Designing a minibinder against RusA

The surface covered by the binder is a stretch of beta strands, bordered by a helix and loops, on the crossover junction endodeoxyribonuclease RusA from Sutterellaceae. It mixes exposed backbone with aromatic, aliphatic and charged side chains.

Target sequence: MSFEFGFQVPGKARGAARPRFMRNGHTYIPDEDRRYRAFVQSMARKAIAGTQYTGKDALSFAVDILVCCKVPVSWTKAKKAAALRQEISPGKPDADNVAKIVLDSLNDIAWVDDSKVSILTVRKQYSDAYEGIRVWVEAEPTDRREA

Starting binder, 66 residues: RREYEIRRRIYKRFPGDPKFLKLVKKFIKKRLKKGLEVTLKALAKDLFFNDPEGEKYAQQLWALEQ

Predicted structure:
Amino acid sequence: MSFEFGFQVPGKARGAARPRFMRNGHTYIPDEDRRYRAFVQSMARKAIAGTQYTGKDALSFAVDILVCCKVPVSWTKAKKAAALRQEISPGKPDADNVAKIVLDSLNDIAWVDDSKVSILTVRKQYSDAYEGIRVWVEAEPTDRREA
Amino acid sequence: RREYEIRRRIYKRFPGDPKFLKLVKKFIKKRLKKGLEVTLKALAKDLFFNDPEGEKYAQQLWALEQ
């Protein structure tokens, strides 16, 4: 049995969108938000399928998220270099919005719901090697027996 | 002592991947300088986040747990 897994979601990172209201008083989520959530879920399921990960009966979860953003092509060479040295951090997407979309997407995949996520870390950085997010999940089991 | 055994096992299993070996040595050294524990799990997470091929390297380190 394993109590951690990690996955990547390539492409421009998205944060959770604000719900939109319909005339009947119901809300909905924009299509782009739904598609990104489905993509996150697909990548998480693929990663879990290659492991013996279980979140069943876990006491808590720790989640680490790294957001890798492309350096804007319009920036000067000096500013691009500063960004790649991590002297400049990405302003968008907002870290909390990325966290929300990731945690929501992992319901019924990594856990039943995210109420037991006790540690959450989100870092944003510029990269010229990878655009996307990297997510690492660790479950604290009730008993640390091996499978 | 634990860090020496981990280094030896990696080198024995993956001698033909100099980038992988270099990254492993880098993160072992970083952890030793900070007084942090050196385990295969900790290194897998380090490499997972710190290289474009990090998912592959994490999987290779997990294979050593077999």

Every structure here is computed, and every verdict on binding comes from a prediction of the interface, with nothing measured. Each trial makes one or more replacements in the incumbent, the best design so far, and is judged against it. At the outset, the binder's third and fourth helices and the loop between them face the target.

1. F49W+P52T changes binder F49, which rests on target D64, L66, R134 and W136, and binder P52, which grazes target A129 and R134. The pair is predicted to be severely damaging. No reliable bound arrangement emerges. A larger ring may crowd the strands, and losing proline may loosen the loop, but the effects are not separated here.

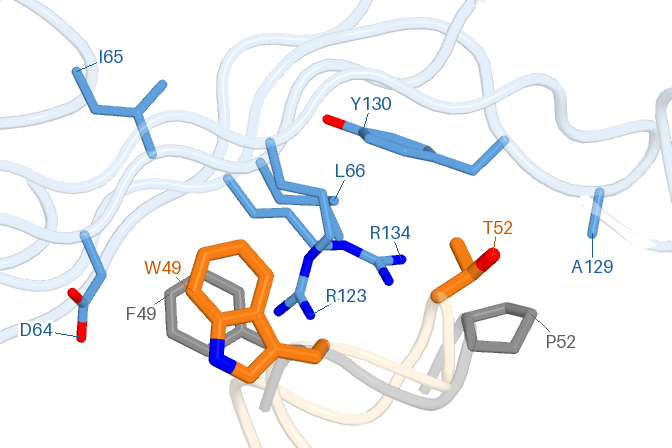
F49W+P52T near target D64, L66, Y130 and R134, with old side chains gray, new ones orange and target residues blue. Here and below, any dashes link polar atoms that lie close in one sampled model; the text goes by what most predictions agree on, which may be fewer bonds.

2. A58P replaces an alanine in the binder's fourth helix that lies against target W136. It is predicted to be tolerated, with no gain, so the incumbent stays. The proline makes no consistent target contact. Binder K41 loses its salt bridge to target E138 and binder W62 leaves target E4, while binder F48 gains a backbone hydrogen bond to target R134. These shifts may offset one another.

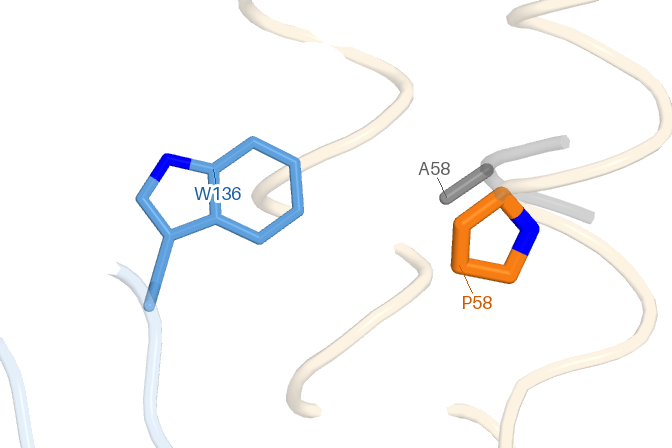
A58P beside target W136.

3. K45Y+F48Y alters the third helix. Binder K45 touches target D64 and W136 and forms salt bridges with D64 and E138; binder F48 covers target G6, F7 and R134 through W136. The prediction is that the pair is highly damaging, and the binder cannot be placed with confidence. Losing the positive charge or burying a new hydroxyl could each be responsible.

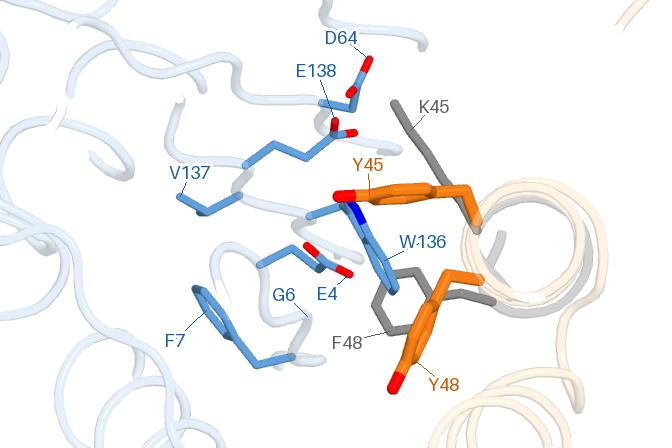
K45Y+F48Y overlaid on the incumbent's pose, near target G6, F7, D64, W136 and E138.

4. F49L+E55F removes the binder ring lying over target D64, L66, R134 and W136, and puts a ring at binder position 55, where glutamate only brushes target G6 and Q8. This combination is predicted to be damaging. The docking becomes uncertain, leaving it open whether leucine covers too little surface or the new phenylalanine intrudes.

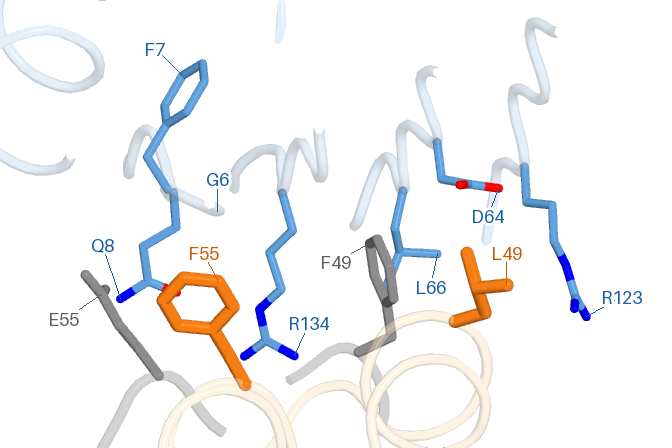
F49L+E55F near target G6, Q8, D64, L66 and R134.

5. K45G strips away the binder side chain that lies along target W136 and pairs with target D64 and E138. On its own, it is predicted to be severely damaging, and no dependable complex is modelled. Lysine probably serves twice here, with its hydrocarbon stem against the tryptophan and its charge beside the acids. Glycine supplies neither and also tends to weaken helices.

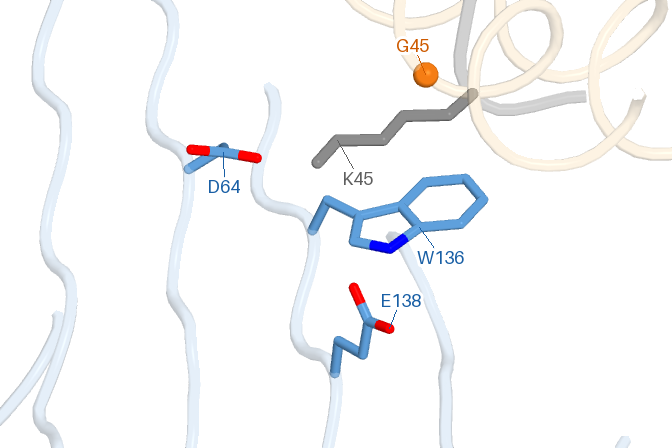
K45G with target D64, W136 and E138.

6. A44L+N50Y enlarges two third-helix residues with only marginal contacts, binder A44 with target W136 and binder N50 with target R134. Together they are predicted to be very damaging. The model settles on no trustworthy pose. Light contact need not mean spare room, although either replacement could be the cause.

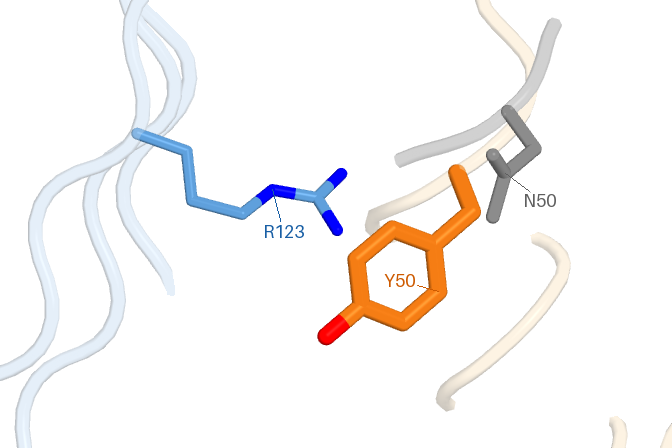
N50Y overlaid on the incumbent's pose, near target R123.

7. F49W now appears alone, enlarging the binder ring that sits on target D64, L66, R134 and W136. It is predicted to be damaging, though less so than the pair in trial 1. The placement is again unreliable. The indole may be too large for this site, and the comparison suggests that P52T added a cost of its own.

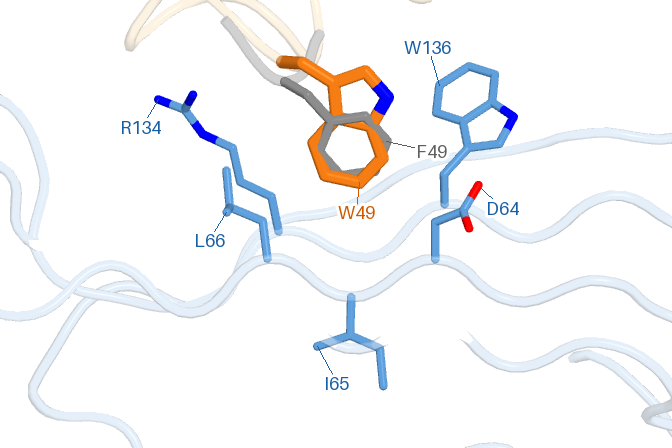
F49W among target D64, I65, L66, R134 and W136.

8. K41Y replaces a binder lysine that forms salt bridges with target E4 and E138, while also lying near the like charge of target R144. A strongly damaging effect is predicted, with no convincing bound structure. A bulky, uncharged ring plausibly suits this acidic patch poorly.

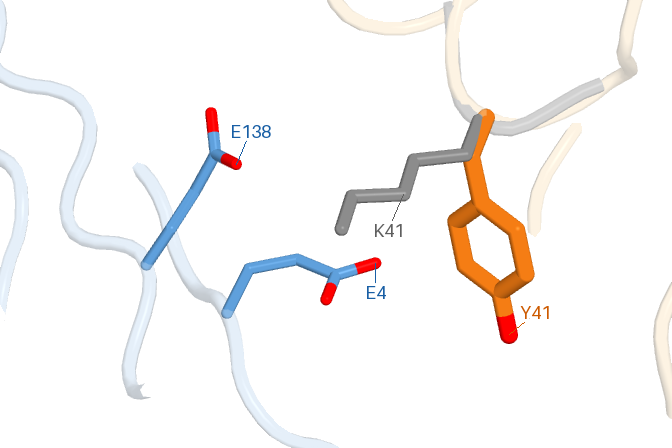
K41Y overlaid on the incumbent's pose, with target E4 and E138.

9. F48I+W62F shrinks two binder aromatics: F48, over target G6, F7 and R134 through W136, and W62, against target E4. The pair is predicted to be advantageous and becomes the incumbent. Binder I48 keeps contact with target G6, F7 and W136 and makes backbone hydrogen bonds to Q8 and R134, while binder F62 settles against target T51 and W136. Binder D51 gains a backbone hydrogen bond to target Q8, and binder F49 and P52 reach target V135 and Y130, respectively. Binder K45 loses its salt bridge to target E138. Smaller side chains may let the binder sit closer, but neither replacement can be credited alone.

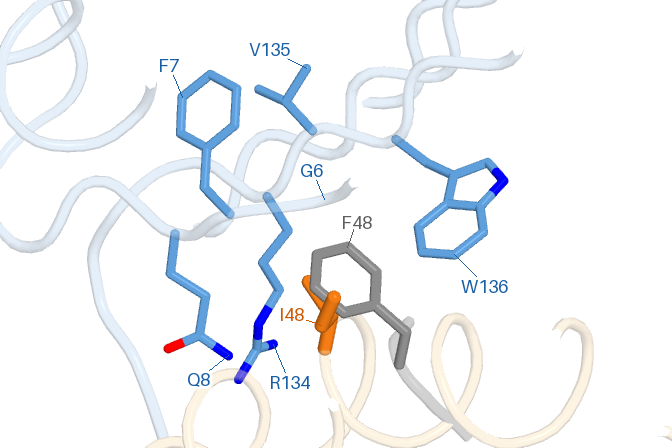
F48I with target G6, F7, Q8, R134 and W136.

10. K41M removes the charge from a binder residue that now touches target E4 and pairs with target E138. The replacement is predicted to be damaging. The binder adopts a different pose, with M41 against target G6, F7, Q8 and W136 and making a backbone hydrogen bond to W136. Together with K41Y, this suggests that large, uncharged side chains here disfavor the existing arrangement.

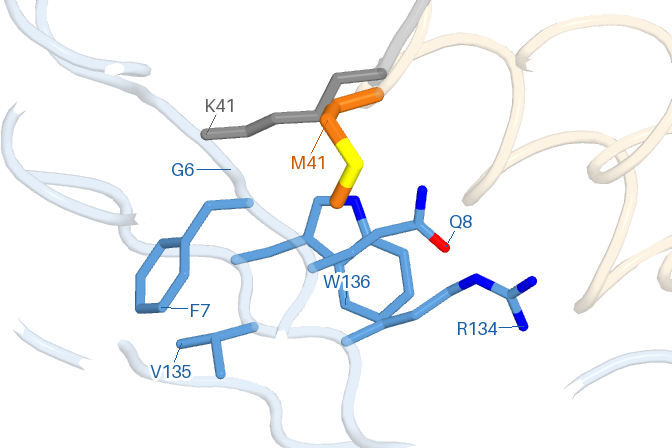
K41M with the old binder overlaid on the new pose, near target G6, F7, Q8 and W136.

11. F62V trims the binder ring that lies against target T51 and W136. This is predicted to be damaging. Valine loses both contacts and merely skims target S2, probably because it is too short to span the gap.

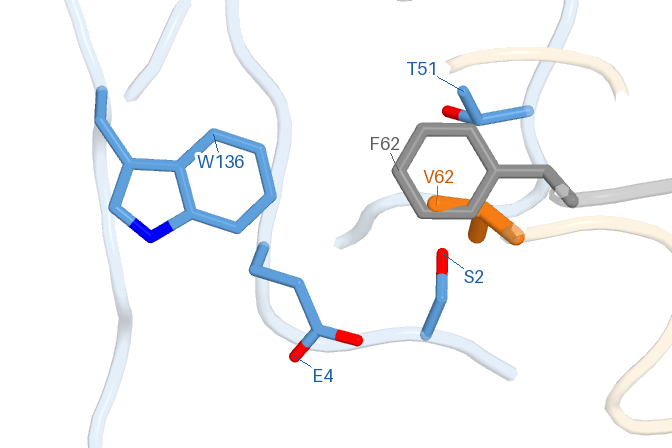
F62V with target S2, E4, T51 and W136.

12. E55N shortens and neutralizes a binder glutamate that now touches target F7 and hydrogen bonds to the backbone of target Q8. It is predicted to be highly advantageous, and the incumbent now carries F48I+E55N+W62F. Binder N55 nestles against target Q8 and hydrogen bonds with it, with backbone groups involved. Binder G54 adds a backbone hydrogen bond to that glutamine, and binder I48 gains contact with it. Binder K45 and Q59 give up close packing with target D64 and G50, respectively. A short amide, able both to donate and to accept hydrogen bonds, probably fits the exposed strand better than a long carboxylate.

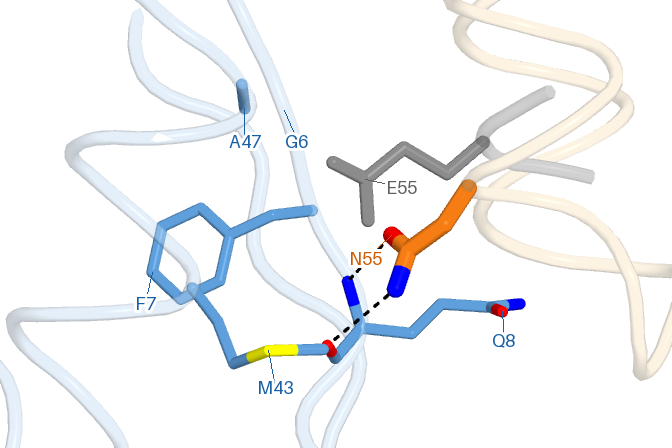
E55N near target G6, F7, Q8, M43 and A47.

13. L47V+F62M changes binder L47, which lightly meets target Q8 and R134, and binder F62, which leans on target T51 and W136. The pair is predicted to be tolerated, leaving the incumbent in place. V47 still grazes target Q8, and M62 keeps target T51 but loses W136. Methionine's length and flexibility may let it stand in for the ring, although the valine could be masking a cost.

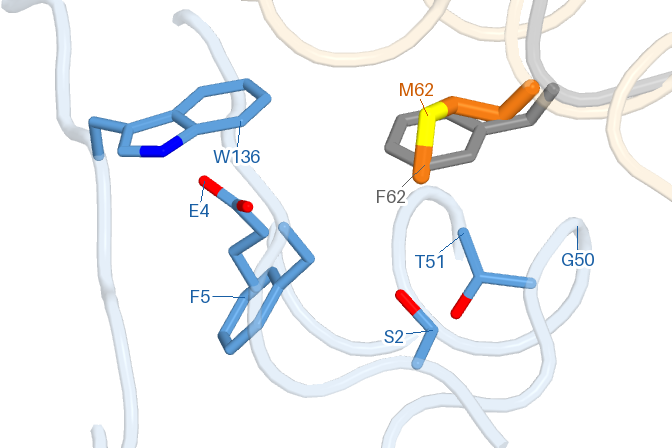
F62M with target F5, G50, T51 and W136.

14. F62L puts a branched side chain in place of the binder ring that meets target T51 and W136. The predicted effect is severely damaging. Leucine keeps both neighbors, so its own contacts do not explain the result. Elsewhere, binder I48 and G54 lose their links to target Q8, and a backbone hydrogen bond to target R134 passes from binder F49 to D51. Branching, which valine shares, may seat the fourth helix less well than a flat ring or flexible chain does.

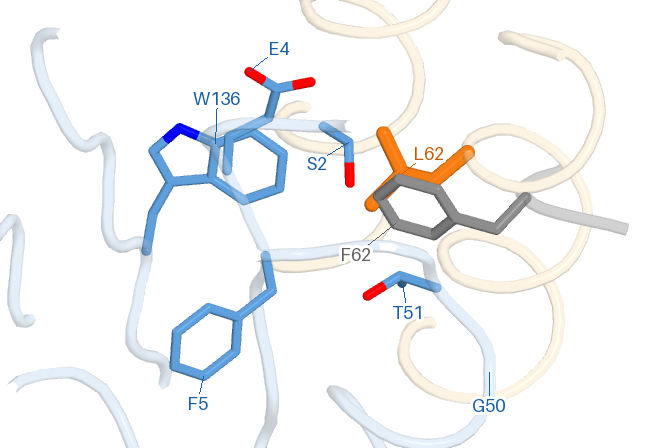
F62L with target F5, G50, T51 and W136.

15. I48F+F49M alters the center of the interface. Binder I48 contacts target G6, F7, Q8 and W136, and binder F49 covers target D64, L66 and R134 through W136. The pair is predicted to be very damaging. F48 loses target Q8, while M49 leaves target V135 but reaches I65 and makes a backbone hydrogen bond to R123. Binder D51 and G54 also lose their backbone hydrogen bonds to target Q8. New bonds to target R134 and E138 apparently do not compensate. As in trial 14, the loss coincides with fewer links to Q8, though neither replacement is isolated.

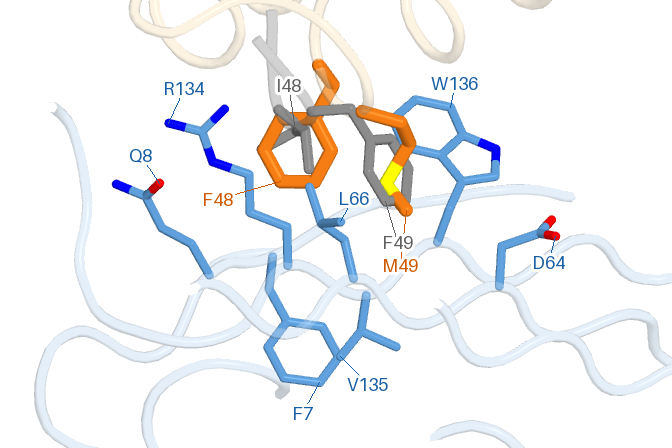
I48F+F49M near target F7, Q8, D64, L66, R134 and W136.

16. F49Y adds a hydroxyl to the binder ring over target D64, L66 and R134 through W136. It is predicted to be damaging. Tyrosine keeps those contacts and adds hydrogen bonds to target D64 and to the backbone of D64, R134 and W136. However, binder K45 loses its salt bridge to D64, and binder A44 and I48 come away from target W136. The added bonds seem to cost the neighbors their fit. Across all the variants here, the site appears to favor phenylalanine's particular size and nonpolar shape.

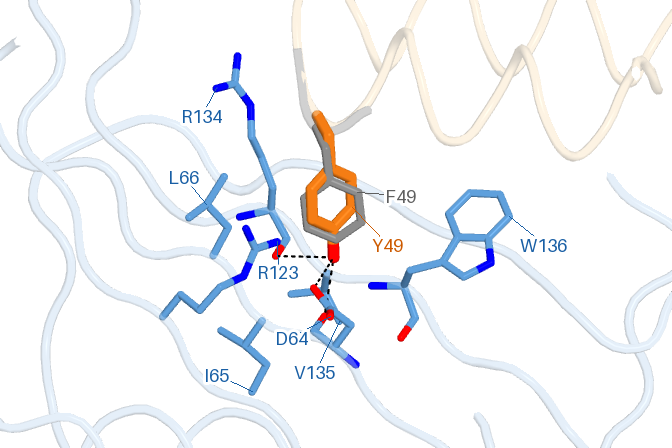
F49Y with target D64, L66, R134, V135 and W136.

17. K41S+D51E changes binder K41, which now rests against target S2 and E4, and binder D51, which makes a backbone hydrogen bond to target Q8. These replacements are predicted to be tolerated, and the incumbent is unchanged. S41 hydrogen bonds to target E4. E51 keeps the bond to target Q8 and gains a backbone bond to R134, as binder F49 loses one. Position 41 may therefore need polarity more than charge, at least in this background.

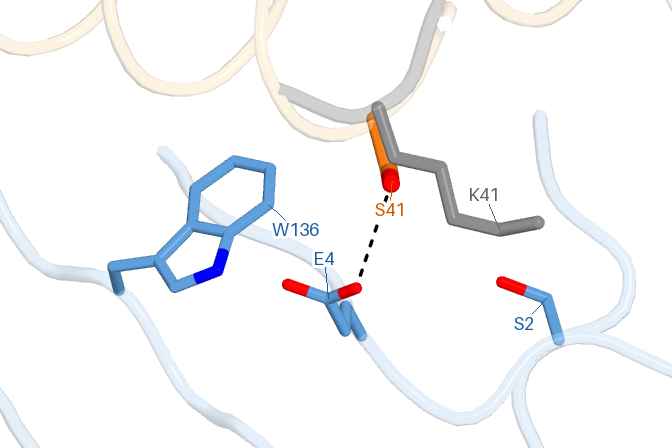
K41S with target S2, E4 and W136.

18. L47K+D51P replaces binder L47, at the fringe of target Q8 and R134, and binder D51, with its backbone hydrogen bond to target Q8. The combination is predicted to be severely damaging, and no credible docking remains. Proline lacks a backbone amide hydrogen and restricts the loop, while lysine brings positive charge near target R134. Either could account for the result.

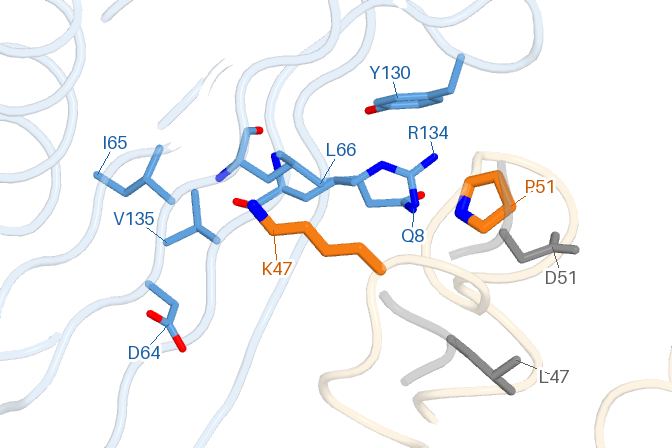
L47K+D51P overlaid on the incumbent's pose, near target Q8, Y130 and R134.

The best design overall comes from trial 12 and carries F48I+E55N+W62F. It is predicted to be far more favorable than the start, and its interface is modelled with confidence.

Final binder: RREYEIRRRIYKRFPGDPKFLKLVKKFIKKRLKKGLEVTLKALAKDLIFNDPEGNKYAQQLFALEQ

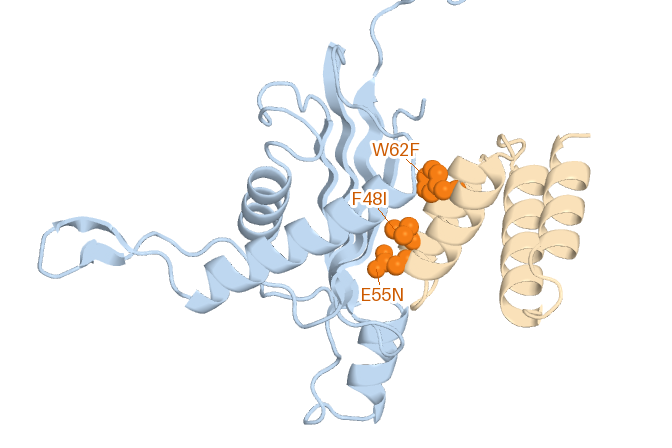
The final complex, with the target pale blue, the binder pale orange and the side chains that differ from the start as orange spheres.

The predictions favor a binder that combines nonpolar packing around target W136 with hydrogen bonds to target Q8. For the packing, they favor phenylalanine at binder position 49, over target L66 and its neighbors, together with isoleucine at 48 and phenylalanine at 62, two replacements that arrived as a pair. Lysine at binder position 45 lies along target W136 and pairs with D64. For the hydrogen bonds, they favor asparagine at binder position 55, supported by backbone bonds at 48, 51 and 54. Binder position 41, beside target E4, appears to suit lysine or a small polar residue.

The predictions disfavor tyrosine or methionine at binder position 41, glycine at 45, tryptophan or tyrosine at 49, and valine or leucine at 62. With less certainty, because they were tried only in pairs, they also argue against added bulk at 44 and 50, lysine at 47, proline at 51 and loss of the proline at 52. A new contact appears to be worth little when it disturbs the fit around target Q8 and W136.